The target, a histidine kinase from Halobacteriales (possibly a single domain of it): MTDEATVPPFASDDIGTALRRHWESLVADMETTADEFRAAGWDVLELHPGDVTVVTESNRGFDVLVPDGEFDQLRDWTDGTSFPDQQVYRSDTDVTFLLLVLESAAAERAICCPLYFDDEGEDTLRTLATEDGVLRTHIRSLAEEFVHFRHDQPAPFFTEA

The starting design, a 63-residue minibinder: MKYEEIAKKLFEELYEQYKDFGAAFFISYASAERGAEKNGDYDYLYRLALYLMKKHGVEYEEV

Backbone model:
Amino acid sequence: MTDEATVPPFASDDIGTALRRHWESLVADMETTADEFRAAGWDVLELHPGDVTVVTESNRGFDVLVPDGEFDQLRDWTDGTSFPDQQVYRSDTDVTFLLLVLESAAAERAICCPLYFDDEGEDTLRTLATEDGVLRTHIRSLAEEFVHFRHDQPAPFFTEA
Amino acid sequence: MKYEEIAKKLFEELYEQYKDFGAAFFISYASAERGAEKNGDYDYLYRLALYLMKKHGVEYEEV
């Protein structure tokens, strides 16, 4: 494989190039946010999801698969500690990008979780928010362990259209 | 390393067979590759590729 292998499978595609640029912007926003927390003396866990989907059965809401090491740290951080302050930063392009920031002032820790979805995903999320009155983010590992977050105020997740 | 090369090939096959997945897949691949790099864990990227192929019914040959 090239290394480029060097070249990701879809980097030469016009769509793939645009999506990579949007992802780079999302990562930069996450890194900037994390650095602001660190400058204030907080620890930050920056997640790098490998799969983000919106599901309507069982664990309704965002289904977010993250690397094993990140999940292990997430599990350790949330065992016995709540993250009650939540912020959503939204960036609208052809794909909606959200940066979910979960905060525990008591622990001086923040968790940054990038989320993304298309128009169909947004429609589904709006349906879930209407039906359930809340939204949820379910973060998991490949080993099917989960950490669950509830968002009592769904409005920041949506574009006002 | 062997996992990195195999993983990238699996993602190419996934993309080729499942072209109708949404834009989120492209973003998730870029995110997963960055995560593998940051964590030094390309075995994860390989395992993720297998997971996604199974999820989307994409044929592959295990080695």

The binder's second helix lay against the target's Leu19, Trp23 and Tyr116, and its third against Asp51, Leu65, Asp68 and Leu142. Its first helix met the target loop carrying Pro9 and Phe10. Nothing was tested at the bench, so all structures and binding effects here are a model's predictions. Each variant was made from, and compared with, the best design so far, called the working design.

## Variant 1: A24L

With A24L, predicted binding was stronger. Ala24, on the binder's second helix, had only grazed the target's Tyr116, whereas leucine reached its Val95 and Phe117. The longer side chain probably buried nonpolar surface that a methyl group could not cover. This variant became the working design.

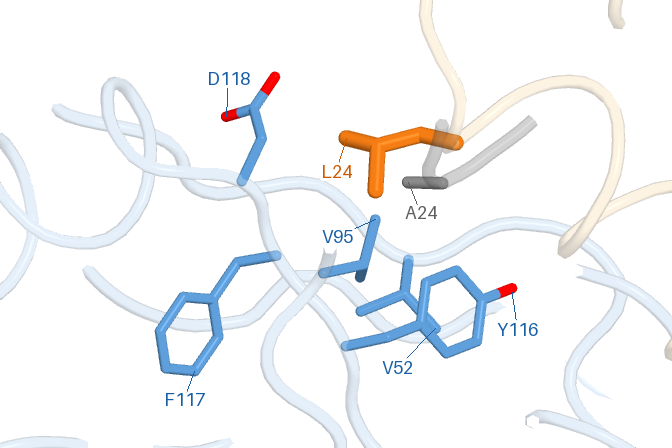
A24L (old side chain gray, new orange) with target residues in blue, including Val95, Tyr116 and Phe117. These views use one predicted model apiece and draw its polar contacts as dashes; a bond that most other predictions lack is treated as absent in the text.

## Variant 2: Y29R, K38L, K55L

This trio was predicted to bind worse and was dropped. The binder's Tyr29 had rested on the target's Pro8 and Phe10, but arginine found no lasting partner. Leu55 gave up a salt bridge to the target's Asp51, while Leu38 kept lysine's contact with the target's His48. Three other binder residues also left Phe10, so several losses may have contributed.

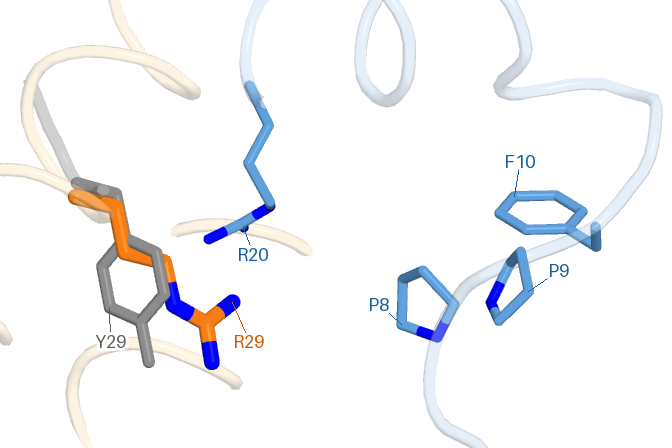
Y29R with target Pro8, Pro9, Phe10 and Arg20.

## Variant 3: Y44S

Y44S left predicted binding essentially unchanged and was not kept. Tyr44, on the binder's third helix, had covered the target's Leu65, Val66, Pro67 and Leu142; serine merely brushed Pro67 and Asp68. The contacts do not explain why losing so much packing cost so little.

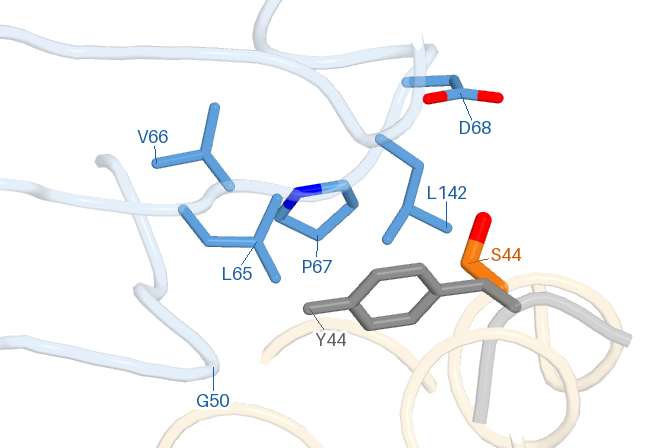
Y44S with target Leu65, Val66, Pro67, Asp68 and Leu142.

## Variant 4: E12I, A32V, R34A

These substitutions gave what was expected to be a weaker binder and were discarded. The binder's Arg34 had lain against the target's Trp23 and His48 and paired with its Glu31. Alanine offered neither the reach nor the charge, a plausible cause of the decline. Binder position 12 moved from the target's Phe10 to Pro9, and position 32 remained marginal.

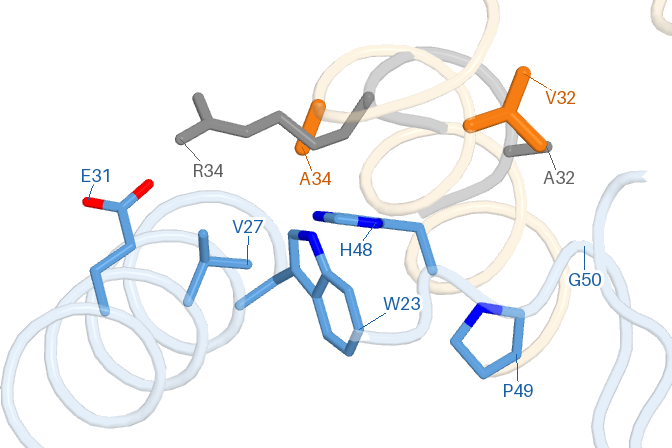
R34A and A32V with target Trp23, Glu31, His48, Pro49 and Gly50.

## Variant 5: S28E, S31Q, A32Q

Predicted binding was far weaker with this set, which was rejected. The binder's Ser28 had hydrogen-bonded to the target's Tyr116, and its Ser31 to the backbone of the target's Pro49. In the variant the whole binder shifted. Its Glu28 paired with the target's Arg20 but neared the like-charged Glu24, neither glutamine held a contact, and its Leu24 left the target's Val95 and Phe117. This closely fitted helix face probably lacked room for three larger side chains.

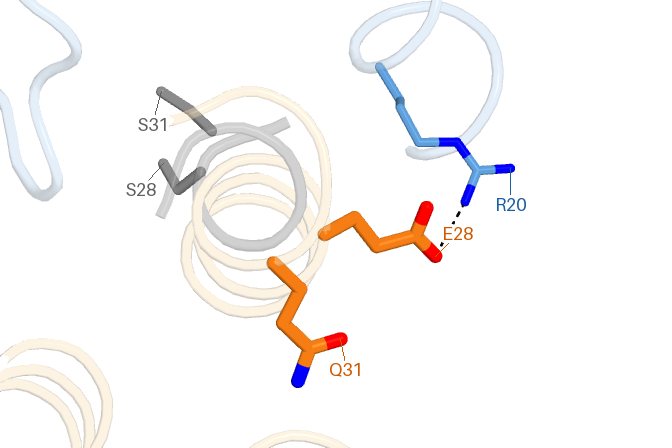
S28E and S31Q with target Arg20, the old binder laid onto the new pose.

## Variant 6: R47I

R47I reduced predicted binding, so arginine stayed. On the binder's third helix, Arg47 had both touched the target's Leu142 and formed a salt bridge with its Asp68. Isoleucine preserved only the nonpolar contact, and the binder's Tyr44 and Leu48 slipped off the target's Leu65. The charge pair may have helped to seat this helix.

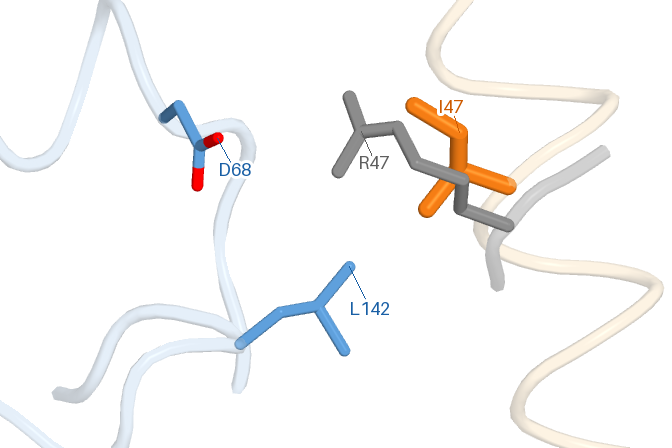
R47I with target Asp68 and Leu142.

## Variant 7: R34N, G35A, L48T

This combination was predicted to bind worse and was set aside. The binder's Ala35 gained packing against the target's His48 and Pro67, but its short, neutral Asn34 lost the bridge to the target's Glu31. The binder's Thr48 retained only Leu65 of leucine's two target partners, Gly50 and Leu65. The losses apparently outweighed the gains.

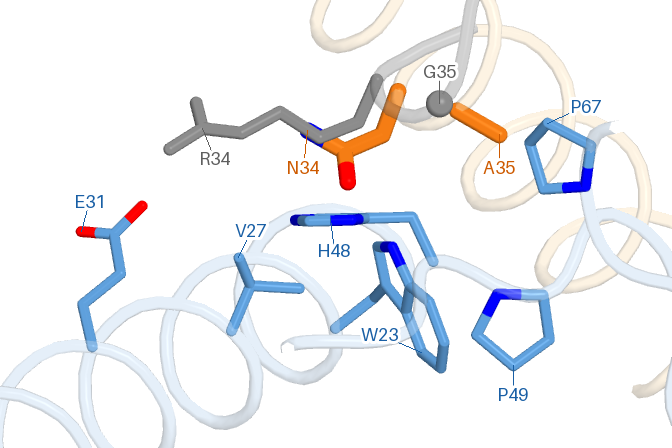
R34N and G35A with target Trp23, Glu31, His48 and Pro67.

## Variant 8: E12K, Y15M, Y44W

Predicted binding improved with these three substitutions, and all were carried forward. Lys12 and Met15, on the binder's first helix, touched the target's Phe10 as their predecessors had. The binder's Trp44 covered the target's Val66, Pro67 and Leu142 but no longer Leu65, and its Arg34 gained the target's Val27. The broad indole may have suited that nonpolar patch, or lysine the acidic target, but neither was tested alone.

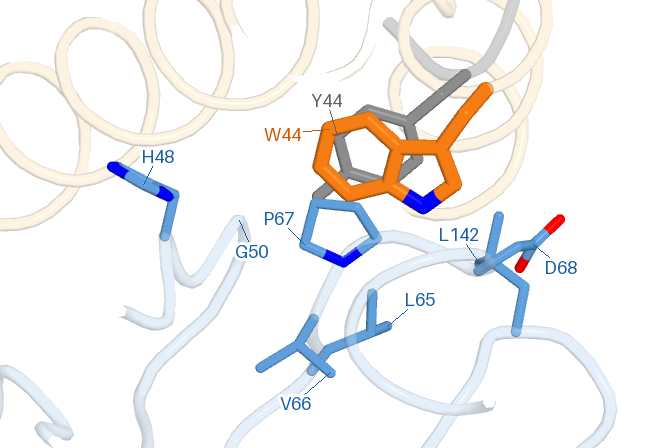
Y44W with target Leu65, Val66, Pro67 and Leu142.

## Variant 9: G22R

G22R made no appreciable difference to predicted binding and was not adopted. In the binder's loop, arginine reached the target's Phe10, where glycine had made no stable contact. However, the binder's Met15 left Phe10 and its Ala23 left the target's Leu19, suggesting an even trade.

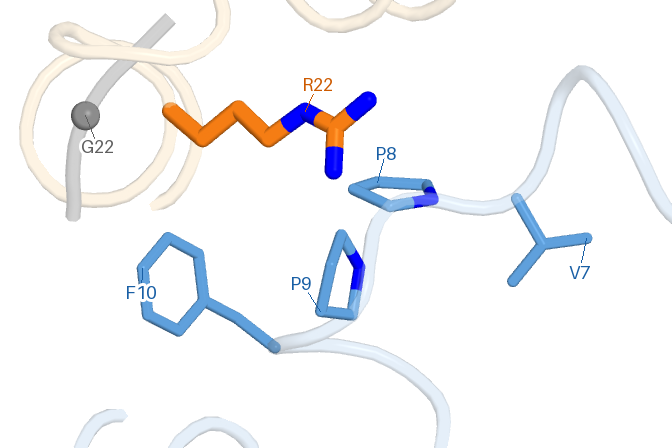
G22R with target Val7, Pro8, Pro9 and Phe10.

## Variant 10: K12A, M15K, F26S

Predicted binding stayed about level with this set, and the working design stood. Binder positions 12 and 15 both released the target's Phe10. The binder's Phe26 had packed against the target's Phe10, Ala11 and Leu19, whereas serine only skimmed its Arg20. These particular contacts therefore seemed dispensable.

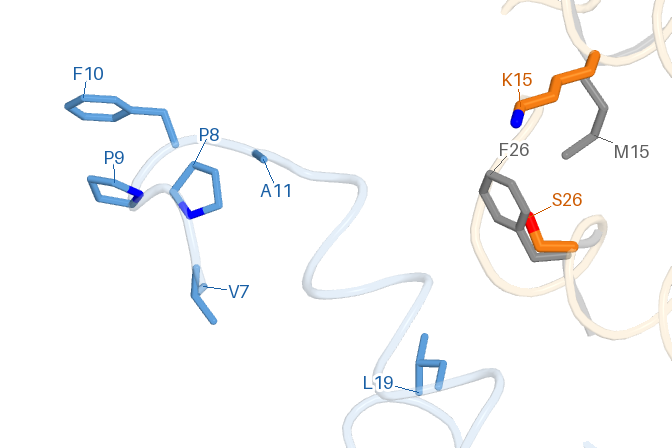
F26S and M15K with target Pro9, Phe10, Ala11 and Leu19.

## Variant 11: M15F, F21Q, R47I

The variant bearing these changes was expected to be a weaker binder and was dropped. The binder's Phe15 lost methionine's contact with the target's Phe10, and its position 21 had no steady partner before or after. Ile47 again forfeited the bridge to the target's Asp68. Since R47I had been unfavorable alone, it was the likeliest cause.

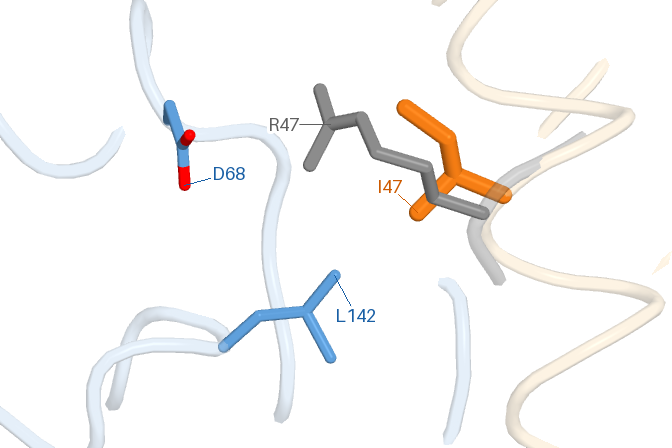
R47I with target Asp68 and Leu142.

## Variant 12: K12Y, S31D, R34E

Together these were predicted to bind far worse, and none was kept. The binder's Asp31 still touched the target's Trp23 but lost serine's hydrogen bond to the Pro49 backbone. Its Glu34 lost all of arginine's contacts, presumably repelled by the target's Glu31. The binder's Tyr12 moved from the target's Phe10 to Ala5 and Pro9. Two new carboxylates probably suited this acidic neighborhood poorly.

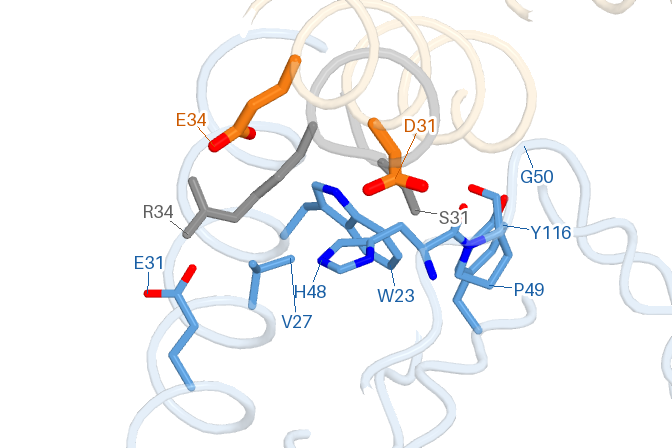
S31D and R34E with target Trp23, Glu31, His48 and Pro49.

## Variant 13: K12A, K19P, L48V

Predicted binding was roughly unchanged by this trio, which was not retained. The binder's Ala12 touched the target's Pro8 in place of Phe10, and its loop position 19 stayed out of contact. Its Val48 kept the target's Gly50 but lost Leu65. New packing by the binder's Tyr51 on the target's Asp51 and Arg140 may have compensated.

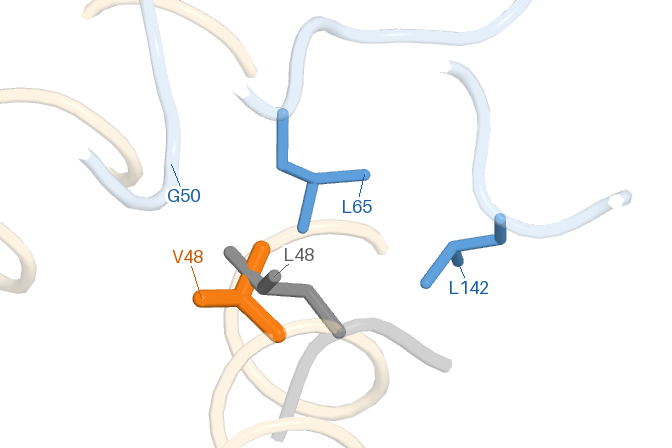
L48V with target Gly50, Leu65 and Leu142.

## Variant 14: K8R, F26S, A30M

This set was expected to be a stronger binder and became the working design. Ala30, on the binder's second helix, had touched only the target's Trp23; methionine spanned its Phe10, Leu19, Arg20 and Trp23. One turn away, the binder's Ser26 kept only the Phe10 contact, and its position 8 remained unengaged. Flexible, nonpolar methionine plausibly filled space vacated by the phenyl ring, although no variant separated the effects.

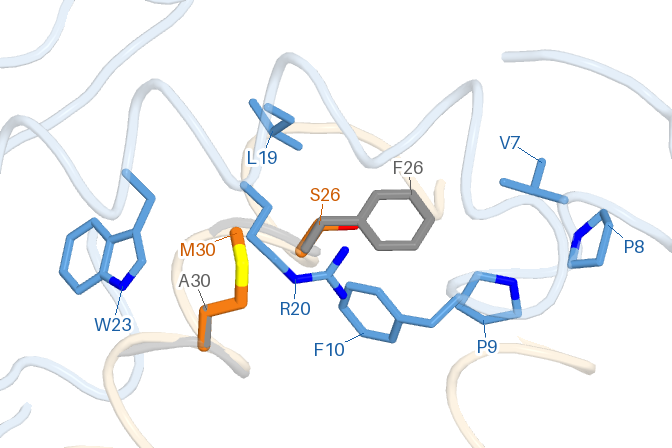
F26S and A30M with target Phe10, Leu19, Arg20 and Trp23.

## Variant 15: Y29F

Y29F weakened predicted binding, so tyrosine remained. Neither ring at this binder position held a steady target contact, and the only loss lay elsewhere, between the binder's Leu24 and the target's Asp118. The contacts gave no clear reason why the hydroxyl mattered.

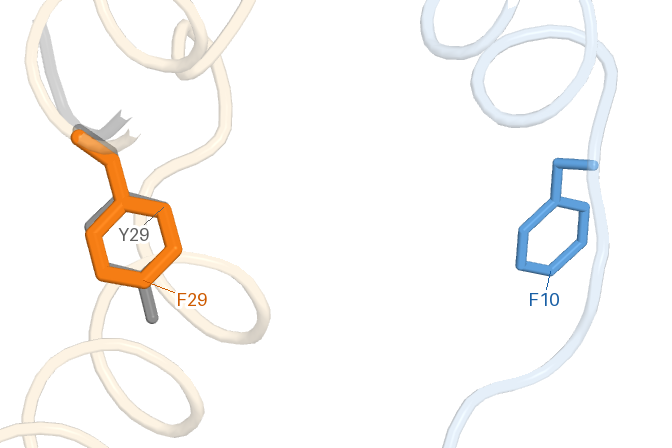
Y29F with target Phe10.

## Variant 16: L48V

On its own, L48V was predicted to bind worse and was not kept. The binder's Leu48 had bridged the target's Gly50 and Leu65, but valine reached only Gly50, and new packing by the binder's Tyr51 on the target's Asp51 did not make up the difference. Valine's shorter reach probably carried a cost that the other changes or the different background masked in variant 13.

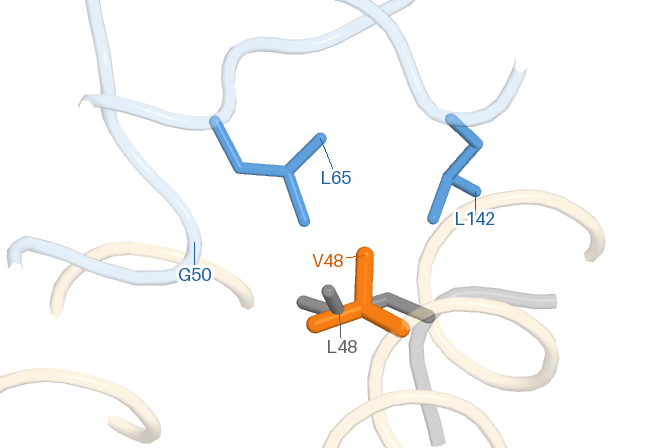
L48V with target Gly50, Leu65 and Leu142.

## The resulting design

Variant 14 was the best overall, with far stronger predicted binding than the starting design and a confidently modelled interface. It carried K8R, E12K, Y15M, A24L, F26S, A30M and Y44W.

Its sequence: MKYEEIARKLFKELMEQYKDFGALFSISYMSAERGAEKNGDYDWLYRLALYLMKKHGVEYEEV

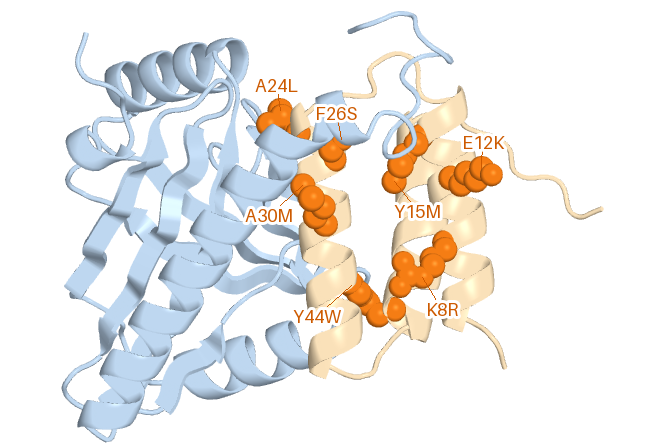
The whole final complex, target pale blue and binder pale orange, with side chains that differ from the start as orange spheres.

## What the target wants

On the binder's second helix, the predictions favored nonpolar side chains with reach: Leu24 against the target's Val95 and Phe117, and Met30, alongside a small Ser26, against its Leu19 and Trp23. The binder's Ile27 packed between them, though it was never varied. Small hydrogen-bonding serines suited binder positions 28 and 31, facing the target's Tyr116 and Pro49 backbone.

On the third helix, the predictions favored Leu48 against the target's Leu65. Tryptophan at binder position 44 belonged to an improved set, although serine there had matched tyrosine. Long, basic side chains suited the target's carboxylates: the binder's Arg47 with Asp68, its Arg34 with Glu31 and, less certainly, its Lys55 with Asp51.

The changes to avoid, by these predictions, were replacing either of those arginines, putting bulk or negative charge around binder positions 28 and 31, shortening Leu48 and replacing Tyr29. Extra contact with the target's Phe10 loop was not, by itself, enough to improve predicted binding.